The target was an HK97 gp10 family phage protein from Hyphomicrobiales, with this sequence: MPNVLKVQGLEALNRKLARMPAAAKTQIRAALDSSADEMVSMARTLAPVLEGDLKNSIEKIDGSHELQILVRAGGGAAGLAYIAEYGHGKAAPRPFFWPAYRSLRKRIRSRLTRAINKAAKGAAK

The starting design was a 78-residue helical minibinder: SKEAEELLKEMEALLKEAEELLEEAKKTGDEEKIGMAEALTAGQKSNYELFKKHGGKGVKEVRAQYEEFRAMVKANAQ

Co-folded model of the target and the binder:
């Protein structure tokens, strides 16, 4: 499993989101951005110490479209993040990336749901 | 070194605090609280073991991470 999190709304809502006014998309994007920042911060806090550039390999990246942001670990040193998360040979697993997501998952979903509902309410009238 | 031994003691105490958070979270059944406390407990335990394994080297890096960890534990202790 790669250490990449897609921060986005539900795929079923893509058509509806694409038709929203630019101001509404900006509001939703801000919520995505805040959620991605939390994930980066949490993953960096949980990353094993003394393991090279692992902490610094955790980054936020634009996704495939304006309402998707990626959080990725191990960009320049992909082997280090994978080995830390899953272990390899003598190195026992020291998971950090998915535990960070698991601890934030409900908060992220609630924030995004509120932002989408707020944007949809404004657009409906 | 003396600085490393002191930090190890602080990390041990914080690990106990994280474990208490986890036990309290389990009583509530709140999945978000449980997940956060599990992550903090596992992460601090791992960093403690890594710091010991490296013979207390890199104390500045480990202290900086410890302070971030401590802030998160305190925020979740309410």
């Amino acid at each position: 499993m790669p250490n990449v999190l897609k921060v986005q709304g539900l795929e079923a809502l893509n058509r509806k989101l694409a038709r929203m006014p630019a101001a509404a998309k900006t509001q939703i994007r801000a919520a995505l951005d805040s959620s991605a920042d939390e994930m980066v911060s949490m993953a960096r806090t949980l990353a094993p110490v003394l393991e090279g550039d692992l902490k610094n390999s955790i980054e936020k990246i634009d996704g495939s479209h304006e309402l998707q942001i990626l959080v990725r670990a191990g960009g320049g040193a992909a082997g280090l993040a994978y080995i830390a998360e899953y272990g390899h040979g003598k190195a026992a697993p020291r998971p950090f990336f998915w535990p960070a997501y698991r601890s934030l998952r409900k908060r992220i979903r609630s924030r995004l749901t509120r932002a989408i509902n707020k944007a949809a309410k404004g657009a409906a009238k | 070194s003396k600085e490393a031994e002191e930090l190890l003691k602080e990390m041990e105490a914080l690990l106990k605090e994280a474990e208490e958070l986890l036990e309290e979270a389990k009583k509530t059944g709140d999945e978000e609280k449980i997940g956060m406390a599990e992550a903090l407990t596992a992460g601090q335990k791992s960093n403690y073991e890594l710091f010991k394994k490296h013979g207390g080297k890199g104390v500045k890096e480990v202290r900086a991470q410890y302070e971030e960890f401590r802030a998160m534990v305190k925020a979740n202790a309410q």

Let's begin with the site. On the target, Met42, Thr45 and Leu46 formed a helical surface that led into a loop carrying Pro48, Val49, Leu50 and Glu51. Arg94, Lys55 and Lys106 supplied positive charges. The binder met this site with its second and third helices. Both chains had a Leu50, so keep the two apart as we go.

Every structure and binding effect here was inferred by computation, and none was observed in an experiment.

## Mutant 1: Leu50 to Phe

The binder's Leu50, on helix 2, rested against the target's Pro48, Val49 and Arg94. With Phe there, predicted binding was reduced. The ring lay against the target's Leu50 instead, and the binder's His54 and Glu61 lost contacts with that residue, suggesting that the extra bulk displaced its neighbours.

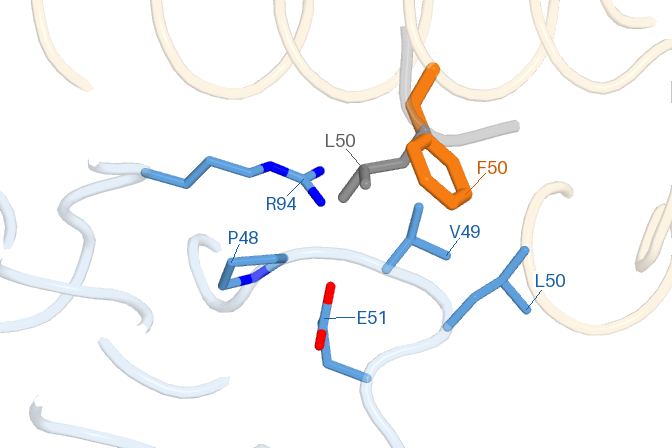
Binder Leu50 to Phe, with the old side chain gray, the new one orange, and target Pro48, Val49, Leu50, Glu51 and Arg94 blue. Dashes in these pictures mark polar contacts in a single prediction; the description keeps to bonds found in a majority of the models.

## Mutant 2: Gly43 to Ala

Gly43, in the binder's second helix, had no lasting contact with the target. The Ala mutant came out ahead in the prediction and became the running best. Its methyl group reached the target's Leu46, probably filling a small hydrophobic gap. Alanine also favors a helix more than glycine does.

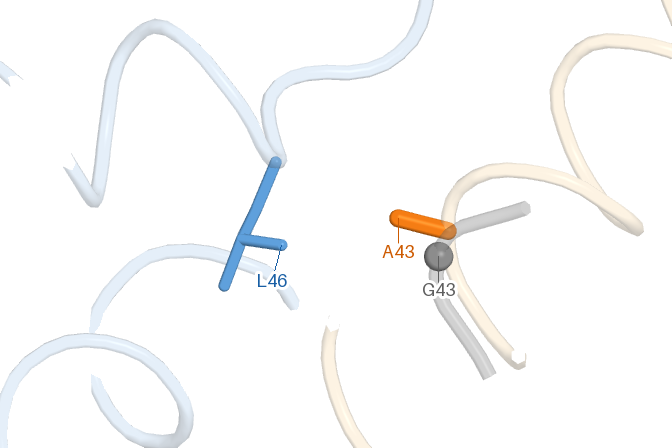
Binder Gly43 to Ala, beside target Leu46.

## Mutant 3: His54 to Lys

Further along helix 2, the binder's His54 touched the target's Leu50 and hydrogen-bonded to its Glu51. Lys underperformed in silico. It kept the Leu50 contact but formed no bond to Glu51, despite the opposite charge. Perhaps a flexible chain sat less securely there than a ring.

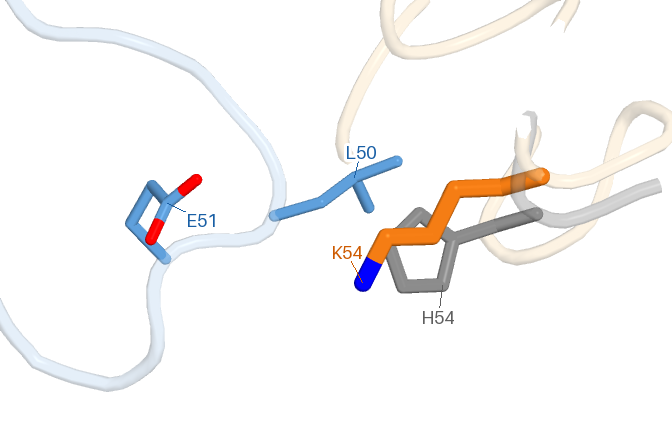
Binder His54 to Lys, with target Leu50 and Glu51.

## Mutant 4: His54 to Lys, Glu61 to Leu

Both binder residues leaned on the target's Leu50, and Glu61, from helix 3, also hydrogen-bonded to its backbone. This mutant was expected to be a much weaker binder. Lys54 only grazed that leucine, while Leu61, whose side chain cannot hydrogen-bond, met the target's Val49. Together, the edits seemed to loosen the hold on the loop.

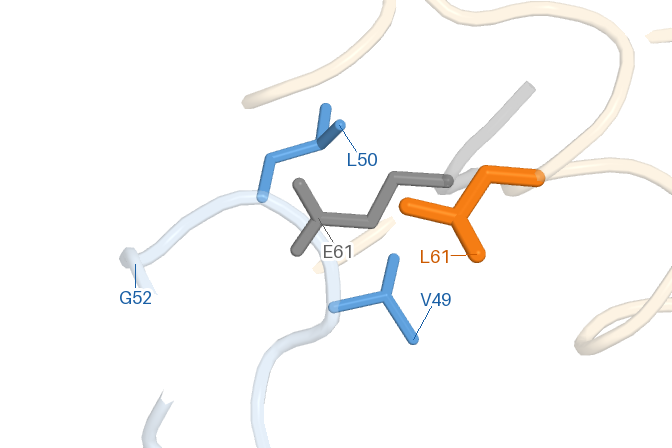
Binder Glu61 to Leu, near target Val49, Leu50 and Gly52.

## Mutant 5: Glu61 to His

Here the binder's Glu61, with its backbone bond to the target's Leu50, was changed alone. The mutant fell behind the running best in the prediction. His61 found no stable partner on the target, so being polar was apparently no substitute for glutamate's reach and geometry.

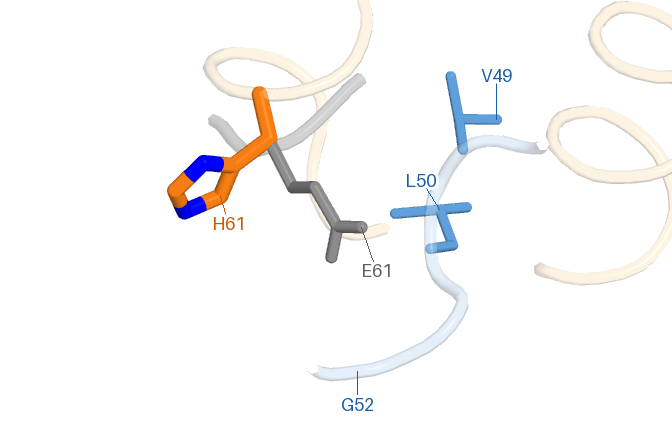
Binder Glu61 to His, near target Val49, Leu50 and Gly52.

## Mutant 6: Leu8 to Met, Gly35 to Ala

In the binder, Leu8 on helix 1 made no persistent target contact, and Gly35 on helix 2 just brushed the target's Ser103. Predicted binding was improved, and both edits joined Ala43 in the running best. Ala35 settled against Ser103, while Met8 stayed out of the interface. A closer fit or a steadier fold may have helped, but neither edit was tested alone.

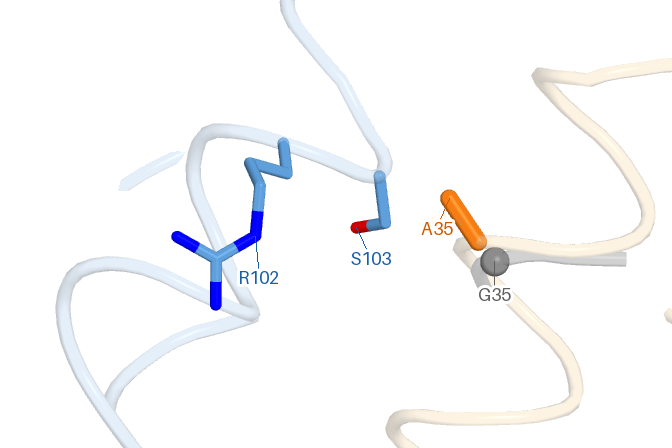
Binder Gly35 to Ala, with target Arg102 and Ser103.

## Mutant 7: His54 to Lys

This edit returned on the updated binder, where His54 lay against the target's Leu50 without a steady bond to Glu51. Again the mutant came out behind in the prediction. Lys54 kept the leucine contact, but the binder's Ser46 and Glu49 each lost a bond to the target's Arg94. The histidine may have helped seat the wider interface.

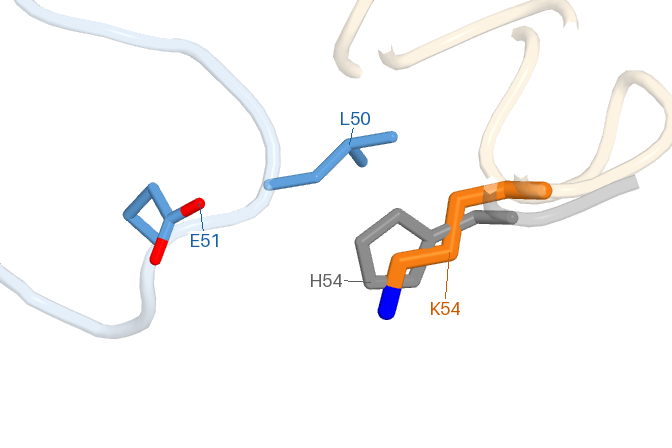
Binder His54 to Lys, beside target Leu50 and Glu51.

## Mutant 8: Glu61 to Leu

The binder's Glu61 still touched the target's Leu50 and bonded to its backbone. As a single edit, Leu reduced predicted binding. It contacted the target's Val49 instead, and that hydrophobic contact apparently did not repay what was lost. Like His, it lacked the backbone bond.

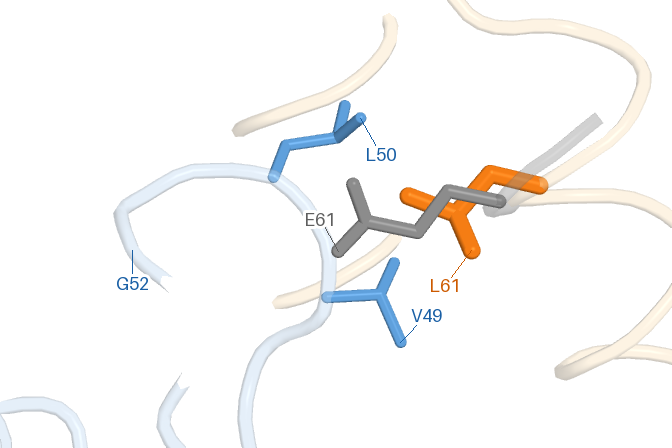
Binder Glu61 to Leu, with target Val49, Leu50 and Gly52.

## Mutant 9: Glu68 to Gln

On helix 3, the binder's Glu68 formed a salt bridge with the target's Lys55. Removing the charge left predicted binding essentially unchanged, and the running best kept Glu. Gln68 only skimmed the target's Thr45 and Lys55. The bridge probably contributed little, as is common when water competes for the charges.

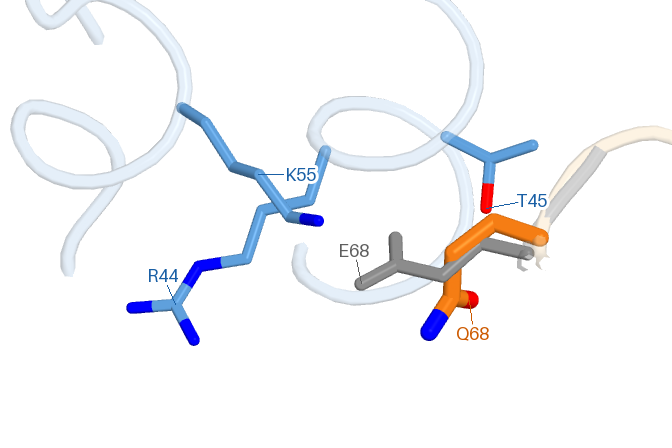
Binder Glu68 to Gln, near target Arg44, Thr45 and Lys55.

## Mutant 10: Asn47 to His

Asn47, on the binder's second helix, sat against the target's Val49 and hydrogen-bonded to its backbone. The mutant underperformed by a wide margin in silico. His47 bonded instead to the backbone of the target's Leu46 and Ala47, and neighbouring binder residues lost bonds to the target's Arg94. The new partners likely pulled the helix out of alignment.

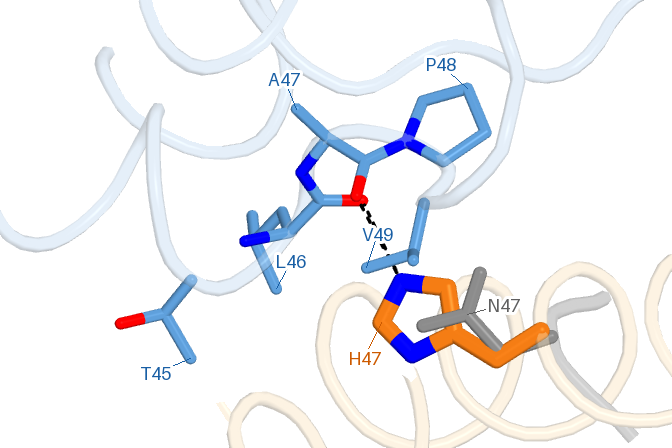
Binder Asn47 to His, along target Thr45 through Val49.

## Mutant 11: Leu50 to Asp, Phe69 to Gln

The binder's Leu50 nestled among the target's Pro48, Val49, Glu51 and Arg94, while Phe69 on helix 3 scarcely reached the target's Thr45. Predicted binding was greatly reduced. Asp50 made a salt bridge to Arg94 but sat near the like charge of Glu51, and Gln69 bonded to the Thr45 backbone. Lost hydrophobic packing and repulsion were plausible causes, though the two edits' shares could not be separated.

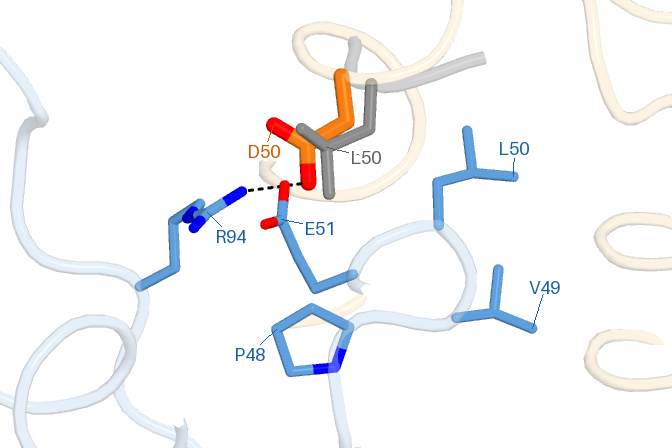
Binder Leu50 to Asp, among target Pro48 through Glu51 and Arg94.

## Mutant 12: Glu23 to Lys

Glu23 lay on the binder's first helix, away from the target. Reversing its charge made no appreciable difference to predicted binding, and the edit was not kept. Lys23 had no target partner either, which presumably explained the tie.

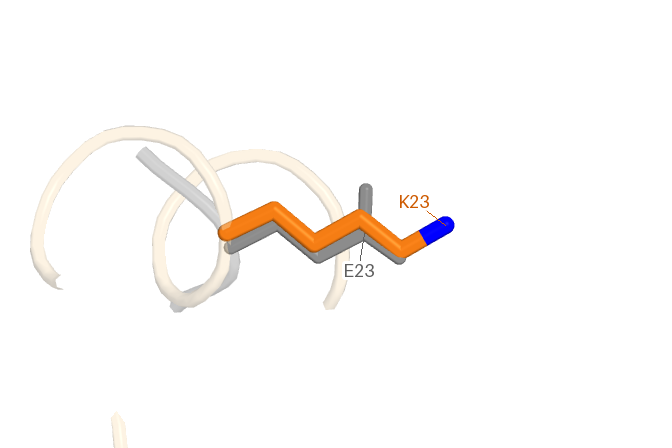
Binder Glu23 to Lys, with no target residue near enough to draw.

## Mutant 13: Glu31 to Asp, Glu32 to Asp

These two acids on the binder's second helix formed salt bridges with the target's Lys106 and Arg107, respectively. The mutant came out about level in the prediction, so both glutamates stayed. Asp31 preserved its bridge, while Asp32 gave up Arg107 and rested against Lys106. This edge of the interface seemed tolerant of shorter side chains.

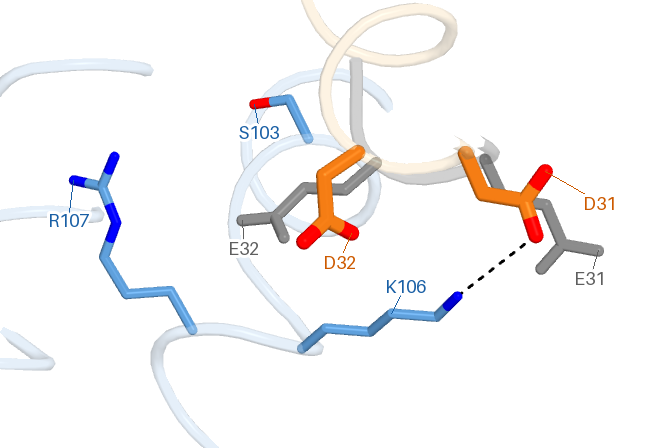
Binder Glu31 to Asp and Glu32 to Asp, with target Ser103, Lys106 and Arg107.

## Mutant 14: Ser46 to Ile, Leu50 to Gln

On helix 2, the binder's Ser46 held the target's Arg94 through backbone and side-chain hydrogen bonds, and its Leu50 lay between that arginine and the loop. The pair of edits came out far behind in the prediction. Ile46 touched the target's Pro48 and Arg94 without those bonds, and Gln50 traded packing for a hydrogen bond to the target's Glu51. Either reversal of polarity could have been responsible.

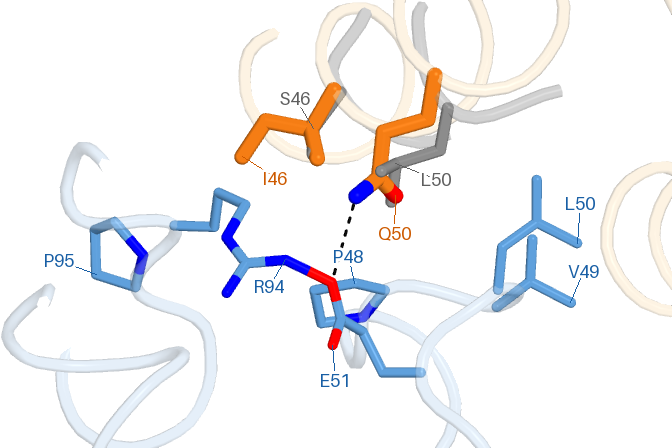
Binder Ser46 to Ile and Leu50 to Gln, with target Pro48 through Glu51, Arg94 and Pro95.

## Mutant 15: Ser46 to Glu

Now the binder's Ser46, hydrogen-bonded to the target's positive Arg94, was replaced by an acid. The result was expected to be a far weaker binder. No reliable bound arrangement emerged, so contacts could not explain it. One possibility is that only a small side chain fitted beside the arginine.

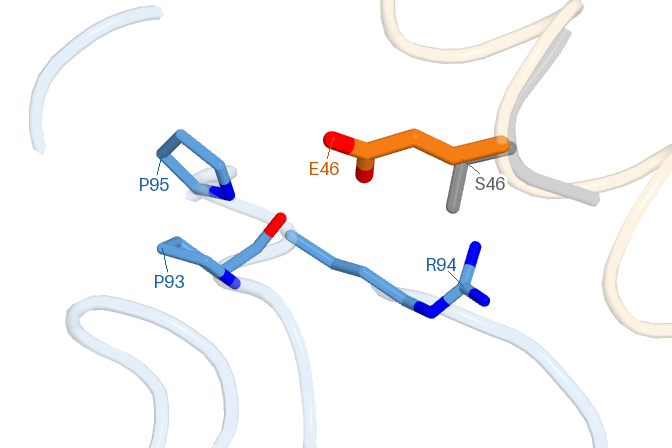
Binder Ser46 to Glu, overlaid on the earlier design's pose, with target Pro93, Arg94 and Pro95.

## Mutant 16: Leu40 to Phe

Leu40, on the binder's second helix, made only glancing contact with the target's Leu46. Phe sharply reduced predicted binding. The ring did reach Leu46, but the binder's Ala43 lost its contact there, and its Met36 and Ser46 lost contacts too. The larger side chain may have wedged the surfaces apart.

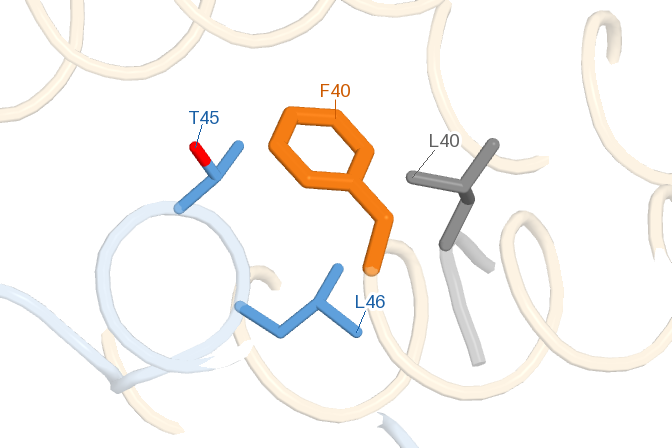
Binder Leu40 to Phe, beside target Thr45 and Leu46.

## Mutant 17: Phe69 to Leu

On helix 3, the binder's Phe69 hardly touched the target's Thr45. Leu outperformed it in silico and was carried into the running best. Leu69 sat against Thr45, and the binder's Glu61 and Gln65 gained contacts with the target's loop, although its Ala35 and Met72 lost some packing. The smaller residue probably let helix 3 settle more snugly.

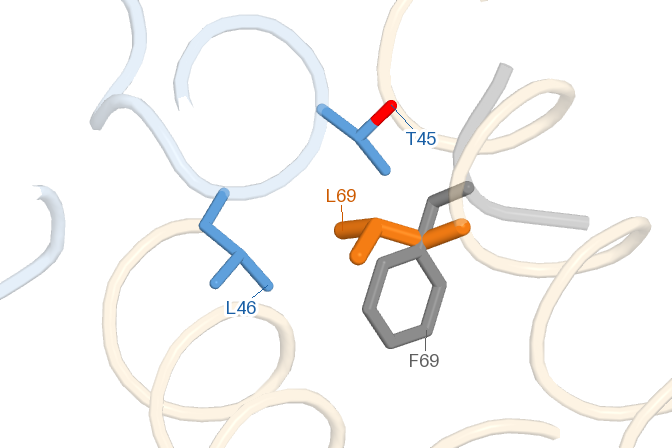
Binder Phe69 to Leu, beside target Thr45 and Leu46.

## Mutant 18: Leu40 to Tyr

The binder's Leu40 still only brushed the target's Leu46. With Tyr, the mutant fell far behind in the prediction. Tyr40 made no lasting contact, the binder shifted, and its Ser46 lost its hydrogen bonds to the target's Arg94. As with Phe, an aromatic ring seemed too bulky here.

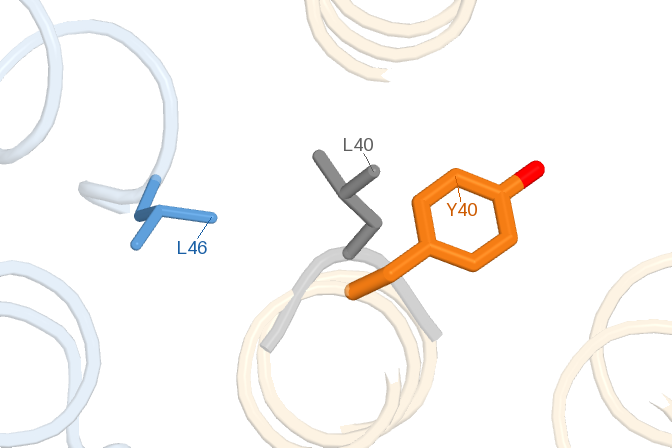
Binder Leu40 to Tyr, with target Leu46.

The best design overall carried Leu8 to Met, Gly35 to Ala, Gly43 to Ala and Phe69 to Leu, and its predicted binding was greatly improved over the start. Its sequence was: SKEAEELMKEMEALLKEAEELLEEAKKTGDEEKIAMAEALTAAQKSNYELFKKHGGKGVKEVRAQYEELRAMVKANAQ

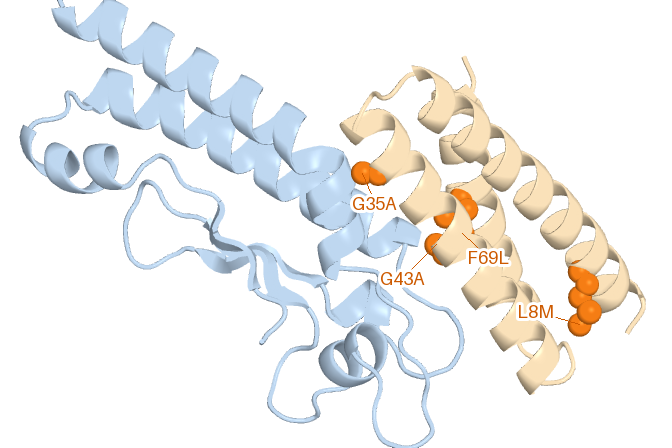
The final complex, with the target pale blue, the binder pale orange, and side chains that differ from the start as orange spheres.

So what did this target want from a binder? Along its helical surface, the predictions favored modest nonpolar side chains: Ala43 against the target's Leu46, and Leu69 against its Thr45. Ala35 and Met8 were favored only as a pair.

Around the target's loop and Arg94, they favored keeping a precise arrangement of binder residues: small, polar Ser46 for the arginine, Asn47 and Glu61 for the loop backbone, and aliphatic Leu50 and the His54 ring for packing. The binder's Met36, Glu49, Val62 and Gln65 also supported the modelled interface, but were never varied.

The tested edits at binder positions 23, 31, 32 and 68 mattered little. The predictions argued against aromatic rings at 40 and 50, larger residues at 46 and 47, and lysine at 54. More broadly, they favored filling small gaps while preserving the hydrogen bonds to the target's loop backbone and Arg94.